A glutamate on one of the target's strands stood out at this site, because the binder met it through both backbone and side chain. The target was a DUF7572 family protein from Mycolicibacterium, possibly a single domain of it, and the binder was a nanobody. Every structure here came from a model, and every effect on binding was computed rather than measured.

The target sequence: EFMAKATERTDVDLSGWAPGTRMFSTDDDQHFVVDADLEDYGHLRVVRRSTVILYCTETAGVTDLIPDFEFDPGTSHEEAVRLAGFTLGA

The starting nanobody: EVQLVESGGGVVQPGRSLRLSCAASGFTFSTITMHWVRQAPGKGLEWIGNIYISGSTEYNPSLKSLVTISRDDSTNTLYLQMNSLRAEDTAIYYCARRGYTRGPDGYLEPVFASWGKGTLVTVSS

Numbered sequentially along each chain, with no antibody scheme, that glutamate was E70. The nanobody reached it with T31 and T33 in CDR1 and Y100 in CDR3. CDR2 covered target F71, D72 and P73, while the rest of CDR3 spread over target G16 to P19, D35 and L65. Each round was compared with the reference, meaning the best design so far.

## Round 1: I32N+T33R

With I32N+T33R in CDR1, the modelled interface deteriorated, and the start remained the reference. I32 had grazed target P67 through E70, and T33 had rested against E70. The variant could not be placed reliably, so the contacts could not show which swap was responsible.

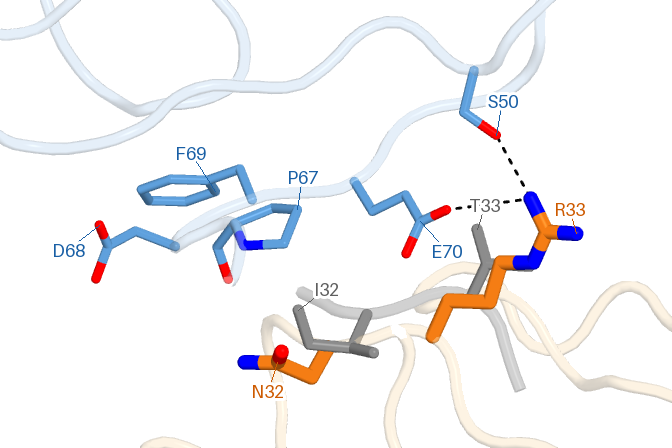
I32N+T33R near target P67 to E70, with old side chains gray, new ones orange and target residues blue. Only one of the repeated predictions is pictured each time, with dashes for its possible hydrogen bonds; some don't hold up in repeat predictions, and the text doesn't count them.

## Round 2: Y107S

Y107S in CDR3 left predicted binding about level and was not kept. The tyrosine had lain against target A18 and P19, whereas serine only brushed A18. Binder R102 meanwhile gained contact with target L65. Either the ring contributed little, or that gain made up for it.

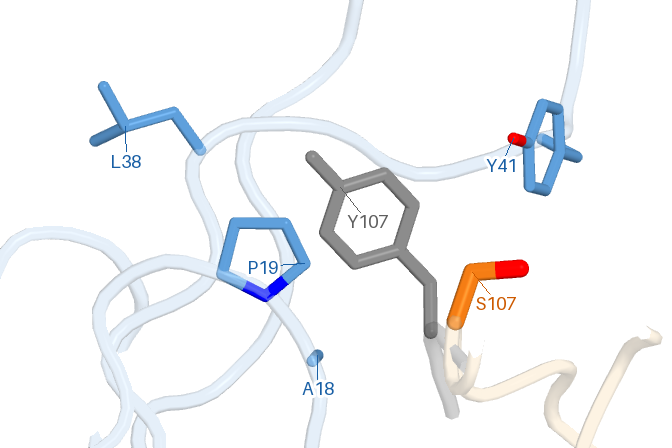
Y107S beside target A18, P19, L38 and Y41.

## Round 3: Y107F

Y107F also made no real difference to the modelled interface, so tyrosine stayed. Phenylalanine, the same ring without the hydroxyl, still covered target A18 and P19 and reached Y41 and R45 as well. Touching more of the target here brought no predicted benefit.

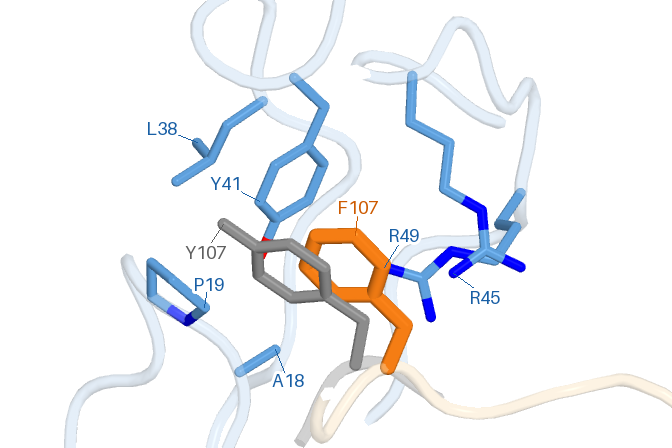
Y107F among target A18, P19, Y41 and R45.

## Round 4: T31R

T31R in CDR1 was expected to give a stronger binder and became the reference. Like threonine, arginine leaned on target F69 and made a backbone hydrogen bond with E70. The bond to the backbone of target D68 disappeared, but binder R97 gained one to the backbone of target P67. The benefit may therefore have been indirect, or a positive charge may have suited this acidic stretch, although no new salt bridge appeared.

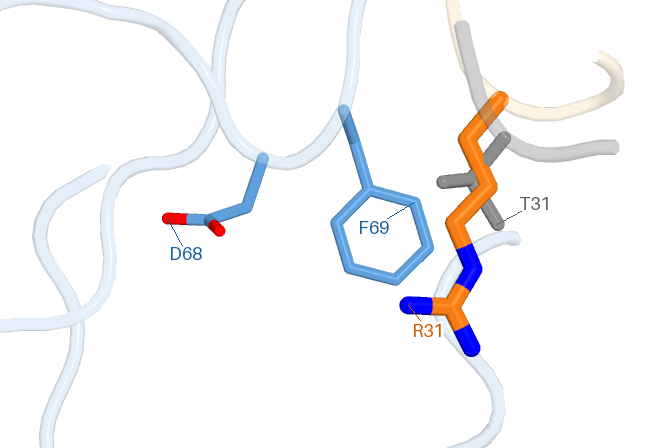
T31R next to target D68 and F69.

## Round 5: R98Y+E109N

The modelled interface improved with R98Y+E109N, and both CDR3 swaps were carried forward. R98 had skimmed target I66, P67 and E70, and tyrosine skimmed only P67 and E70. Neither residue at 109 held a steady contact. The contacts did not explain the gain, and the credit belonged to the pair.

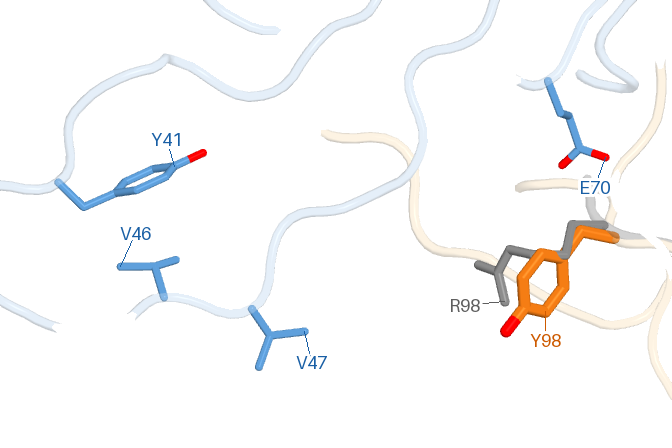
R98Y with target Y41, V46, V47 and E70.

## Round 6: S54D

S54D in CDR2 was predicted to bind far more weakly and was dropped. The serine had formed a hydrogen bond with target D72, while the aspartate variant had no dependable binding position. Replacing a hydroxyl with a negative charge beside another carboxylate probably turned attraction into repulsion.

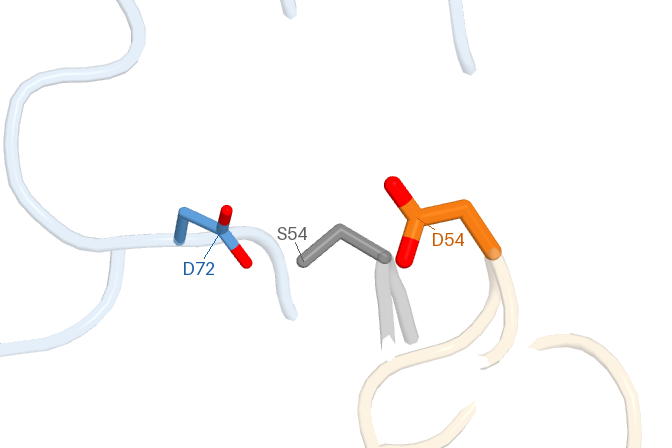
S54D beside target D72.

## Round 7: T101M+R102Y

T101M+R102Y in CDR3 made the modelled interface deteriorate sharply, and the reference stood. Methionine lost threonine's light touch on target L65. R102 had hydrogen-bonded to the backbone of target G16 and lain against W17 and L65, but tyrosine merely grazed G16 and V62. Hydrogen bonds from binder Y100 to target E70 and binder G106 to target A18 also vanished, suggesting a disturbance along the loop.

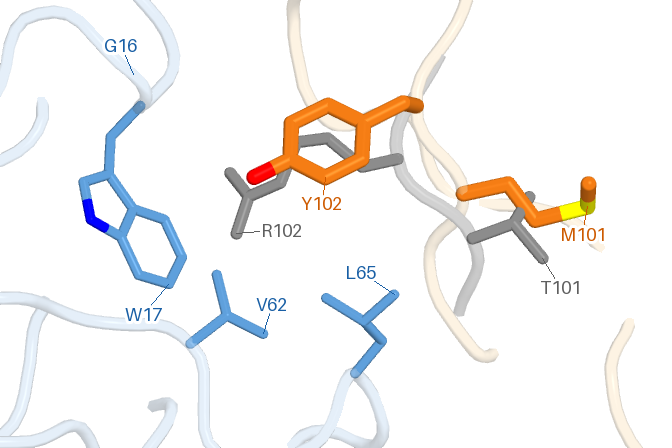
T101M+R102Y near target G16, W17, V62 and L65.

## Round 8: I32E

A much weaker binder was expected from I32E, which was set aside. In the reference, this CDR1 isoleucine sat against target E70. With glutamate there, no trustworthy arrangement emerged. Losing a hydrophobic side chain and bringing an acid close to E70 could both have contributed.

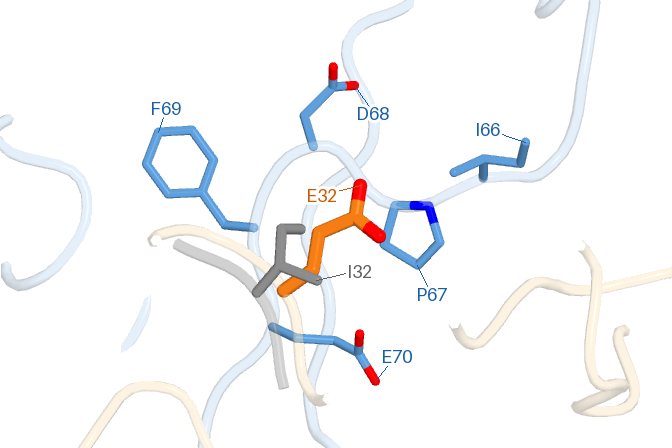
I32E alongside target I66 to E70.

## Round 9: R102L

R102L left the modelled interface about as good as before and was not adopted. Leucine kept arginine's contact with target W17 but gave up L65 and the hydrogen bond to G16. Binder L108 also traded target L65 for L54. Apparently position 102 could do without its charge and that bond when an aliphatic chain still met the tryptophan.

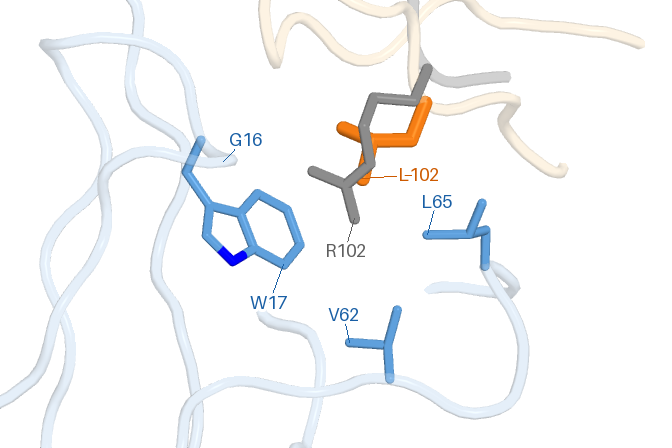
R102L with target G16, W17, V62 and L65.

## Round 10: I32V

I32V caused a large deterioration in the modelled interface, so isoleucine stayed. Valine, just one carbon smaller, still touched target E70. However, E70 gained a hydrogen bond from binder T33 and lost the one from Y100, while binder R102 came away from target L65. The full bulk of isoleucine may have helped hold CDR1 and CDR3 in register.

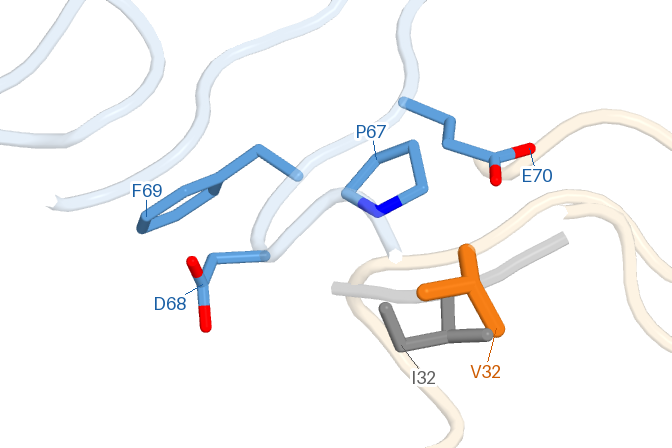
I32V near target P67, D68, F69 and E70.

## Round 11: R31K+Y107F

Predicted binding fell steeply with R31K+Y107F, and neither swap was kept. Lysine preserved the contact with target F69 and the backbone bond to E70, and phenylalanine still covered A18 and P19, so the contacts offered no explanation. The earlier tolerance of Y107F cast suspicion on lysine, but that result came from a different background, and R31K was not tested alone.

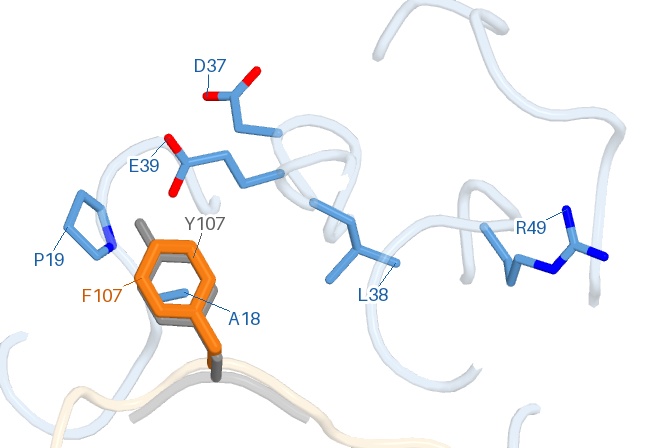
Y107F beside target A18, P19, L38 and R49.

## Round 12: Y52N

Y52N in CDR2 was expected to be a far weaker binder and was discarded. Tyrosine had stretched across target D72 and P73. Asparagine touched and hydrogen-bonded to D72 but no longer reached P73. Although binder P110 picked up target R49, binder S54 lost its bond to D72 and T33 its backbone bond to E70. The broad ring seemed to seat this region better than a small amide could.

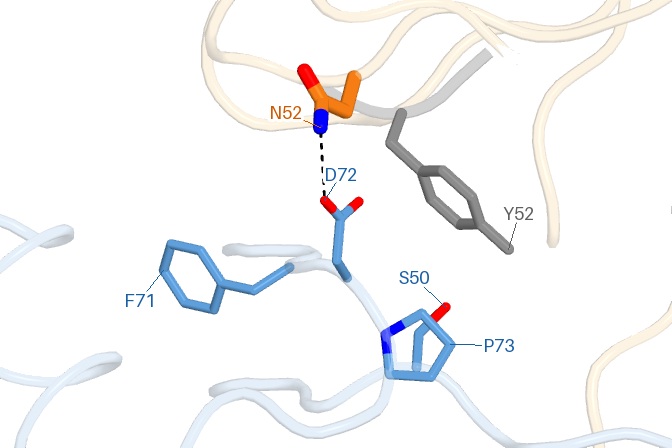
Y52N with target S50, F71, D72 and P73.

## Round 13: Y98R+R102P

Under Y98R+R102P, the modelled interface deteriorated greatly, leaving the reference unchanged. The restored arginine at 98 brushed target P67 and E70, just as tyrosine had. Proline at 102 retained target L65 but lost W17 and the bond to G16. This round alone could not divide the damage between the swaps.

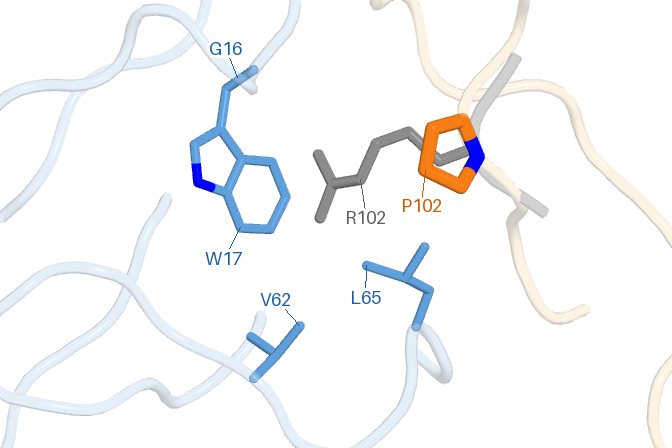
R102P near target G16, W17, V62 and L65.

## Round 14: Y98H

Y98H gave a much weaker predicted binder and went no further. Tyrosine had made only glancing contact with target P67 and E70, yet with histidine the complex could not be modelled with confidence. Perhaps the larger, more hydrophobic ring supported the shape of CDR3, a role that target contacts would not reveal.

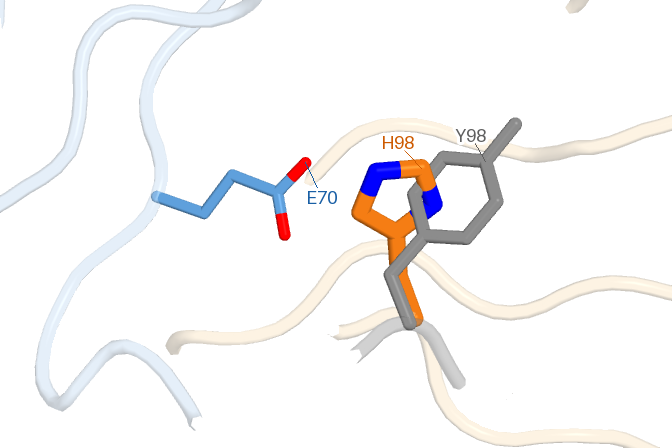
Y98H beside target E70.

## Round 15: R102P

R102P alone worsened the modelled interface and was not retained. Proline again held target L65 while losing W17 and the bond to G16. Its short ring probably could not reach the tryptophan as arginine and leucine did, and it may have constrained the backbone. The loss was milder than in round 13, implying that Y98R had added harm there.

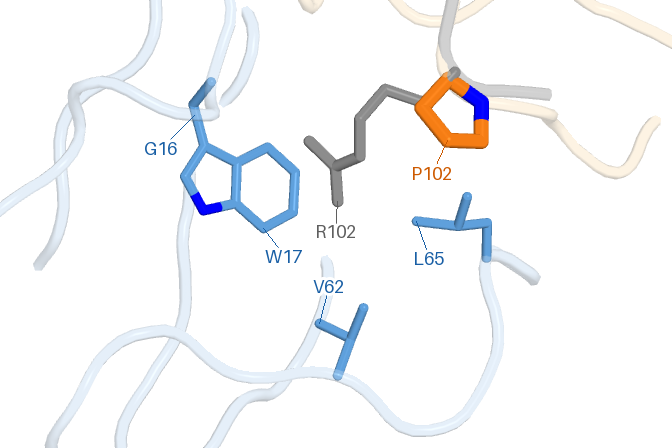
R102P with target G16, W17, V62 and L65.

## Round 16: R102Y

R102Y by itself was expected to weaken binding, so arginine remained. Tyrosine maintained the bond to target G16 and the contacts with W17 and L65, and added A18. But as in round 7, binder Y100 lost its bond to target E70 and binder G106 its bond to A18. The ring seemed to fit at the expense of the surrounding loop. The steeper fall in round 7 suggested a further cost from T101M.

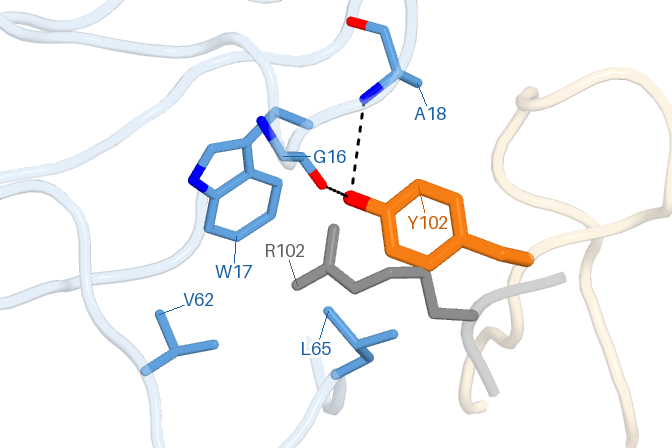
R102Y among target G16, W17, A18 and L65.

## Round 17: V111Y

V111Y in CDR3 improved the modelled interface and entered the reference. Valine had made no lasting contact with the target, while tyrosine just reached target I66. So faint a touch hardly explained the gain, though the larger side chain may have helped shelter that hydrophobic residue or brace the loop.

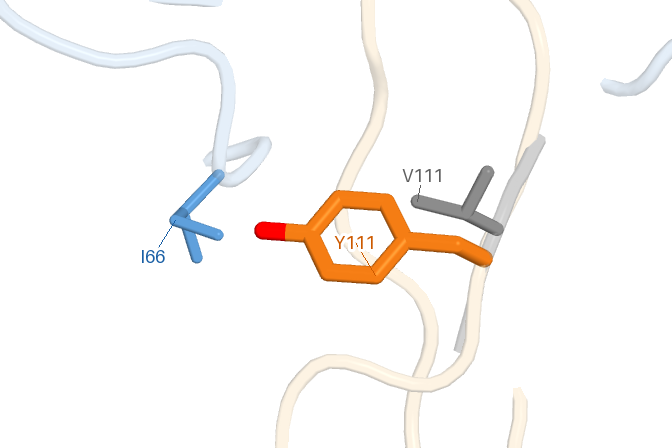
V111Y next to target I66.

## Round 18: G106P

With G106P in CDR3, the modelled interface deteriorated severely, and glycine was retained. Its backbone had hydrogen-bonded to that of target A18. Proline, which has no amide hydrogen and restricts backbone shape, instead pressed against A18 and R49, and the nanobody shifted. Binder I32 gained contact with target E70, but Y100 exchanged its E70 bond for one to D35 and met W17, while Y107 left target A18 and P19. Losing the backbone pairing plausibly set off this rearrangement.

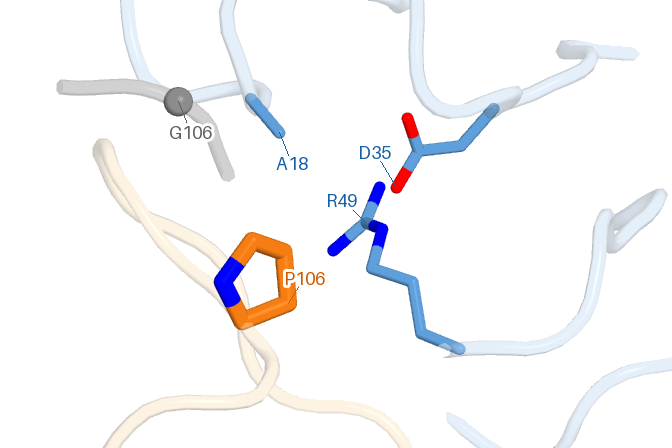
G106P near target A18, D35 and R49, with the old binder laid onto the new pose.

## What the predictions favored

The best design came from round 17 and carried T31R+R98Y+E109N+V111Y. It was expected to be a far stronger binder than the start, and its interface was modelled with confidence.

Its sequence: EVQLVESGGGVVQPGRSLRLSCAASGFTFSRITMHWVRQAPGKGLEWIGNIYISGSTEYNPSLKSLVTISRDDSTNTLYLQMNSLRAEDTAIYYCARYGYTRGPDGYLNPYFASWGKGTLVTVSS

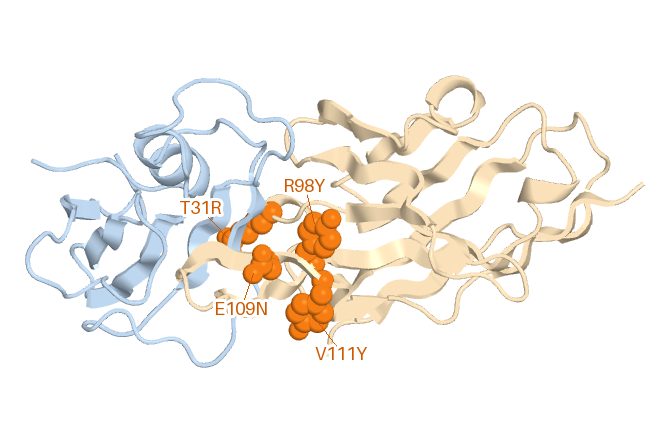
The whole final complex, with the target pale blue, the binder pale orange and side chains that differ from the start as orange spheres.

The predictions favored a binder organized around target E70 and its neighbors. In CDR1, that meant arginine at 31 against target F69, isoleucine at 32, and backbone bonds from 31 and 33 to E70. In CDR2, it meant an aromatic ring at 52 over target D72 and P73, hydrophobic I53 on F71, and a small hydrogen-bond donor at 54 for D72.

In CDR3, Y100 lay on target V52 and P67, paired with the backbone of L65 and bonded to E70. It was never swapped, but every variant seen to lose that E70 bond fared worse. Position 102 suited a flexible chain reaching target W17, either arginine or leucine, and glycine at 106 allowed backbone pairing with target A18. Tyrosines were favored at 98, alongside N109, and at 111 despite their light contacts, while 107 was tolerant when changed alone.

The predictions argued against acids facing target E70 or D72, smaller side chains at binder 32 or 52, histidine at 98, tyrosine at 102, and proline at 102 or 106, as well as the pairs I32N+T33R and R31K+Y107F. Above all, they favored preserving the hydrogen bonds to target E70, D72 and A18 over adding contacts at their expense.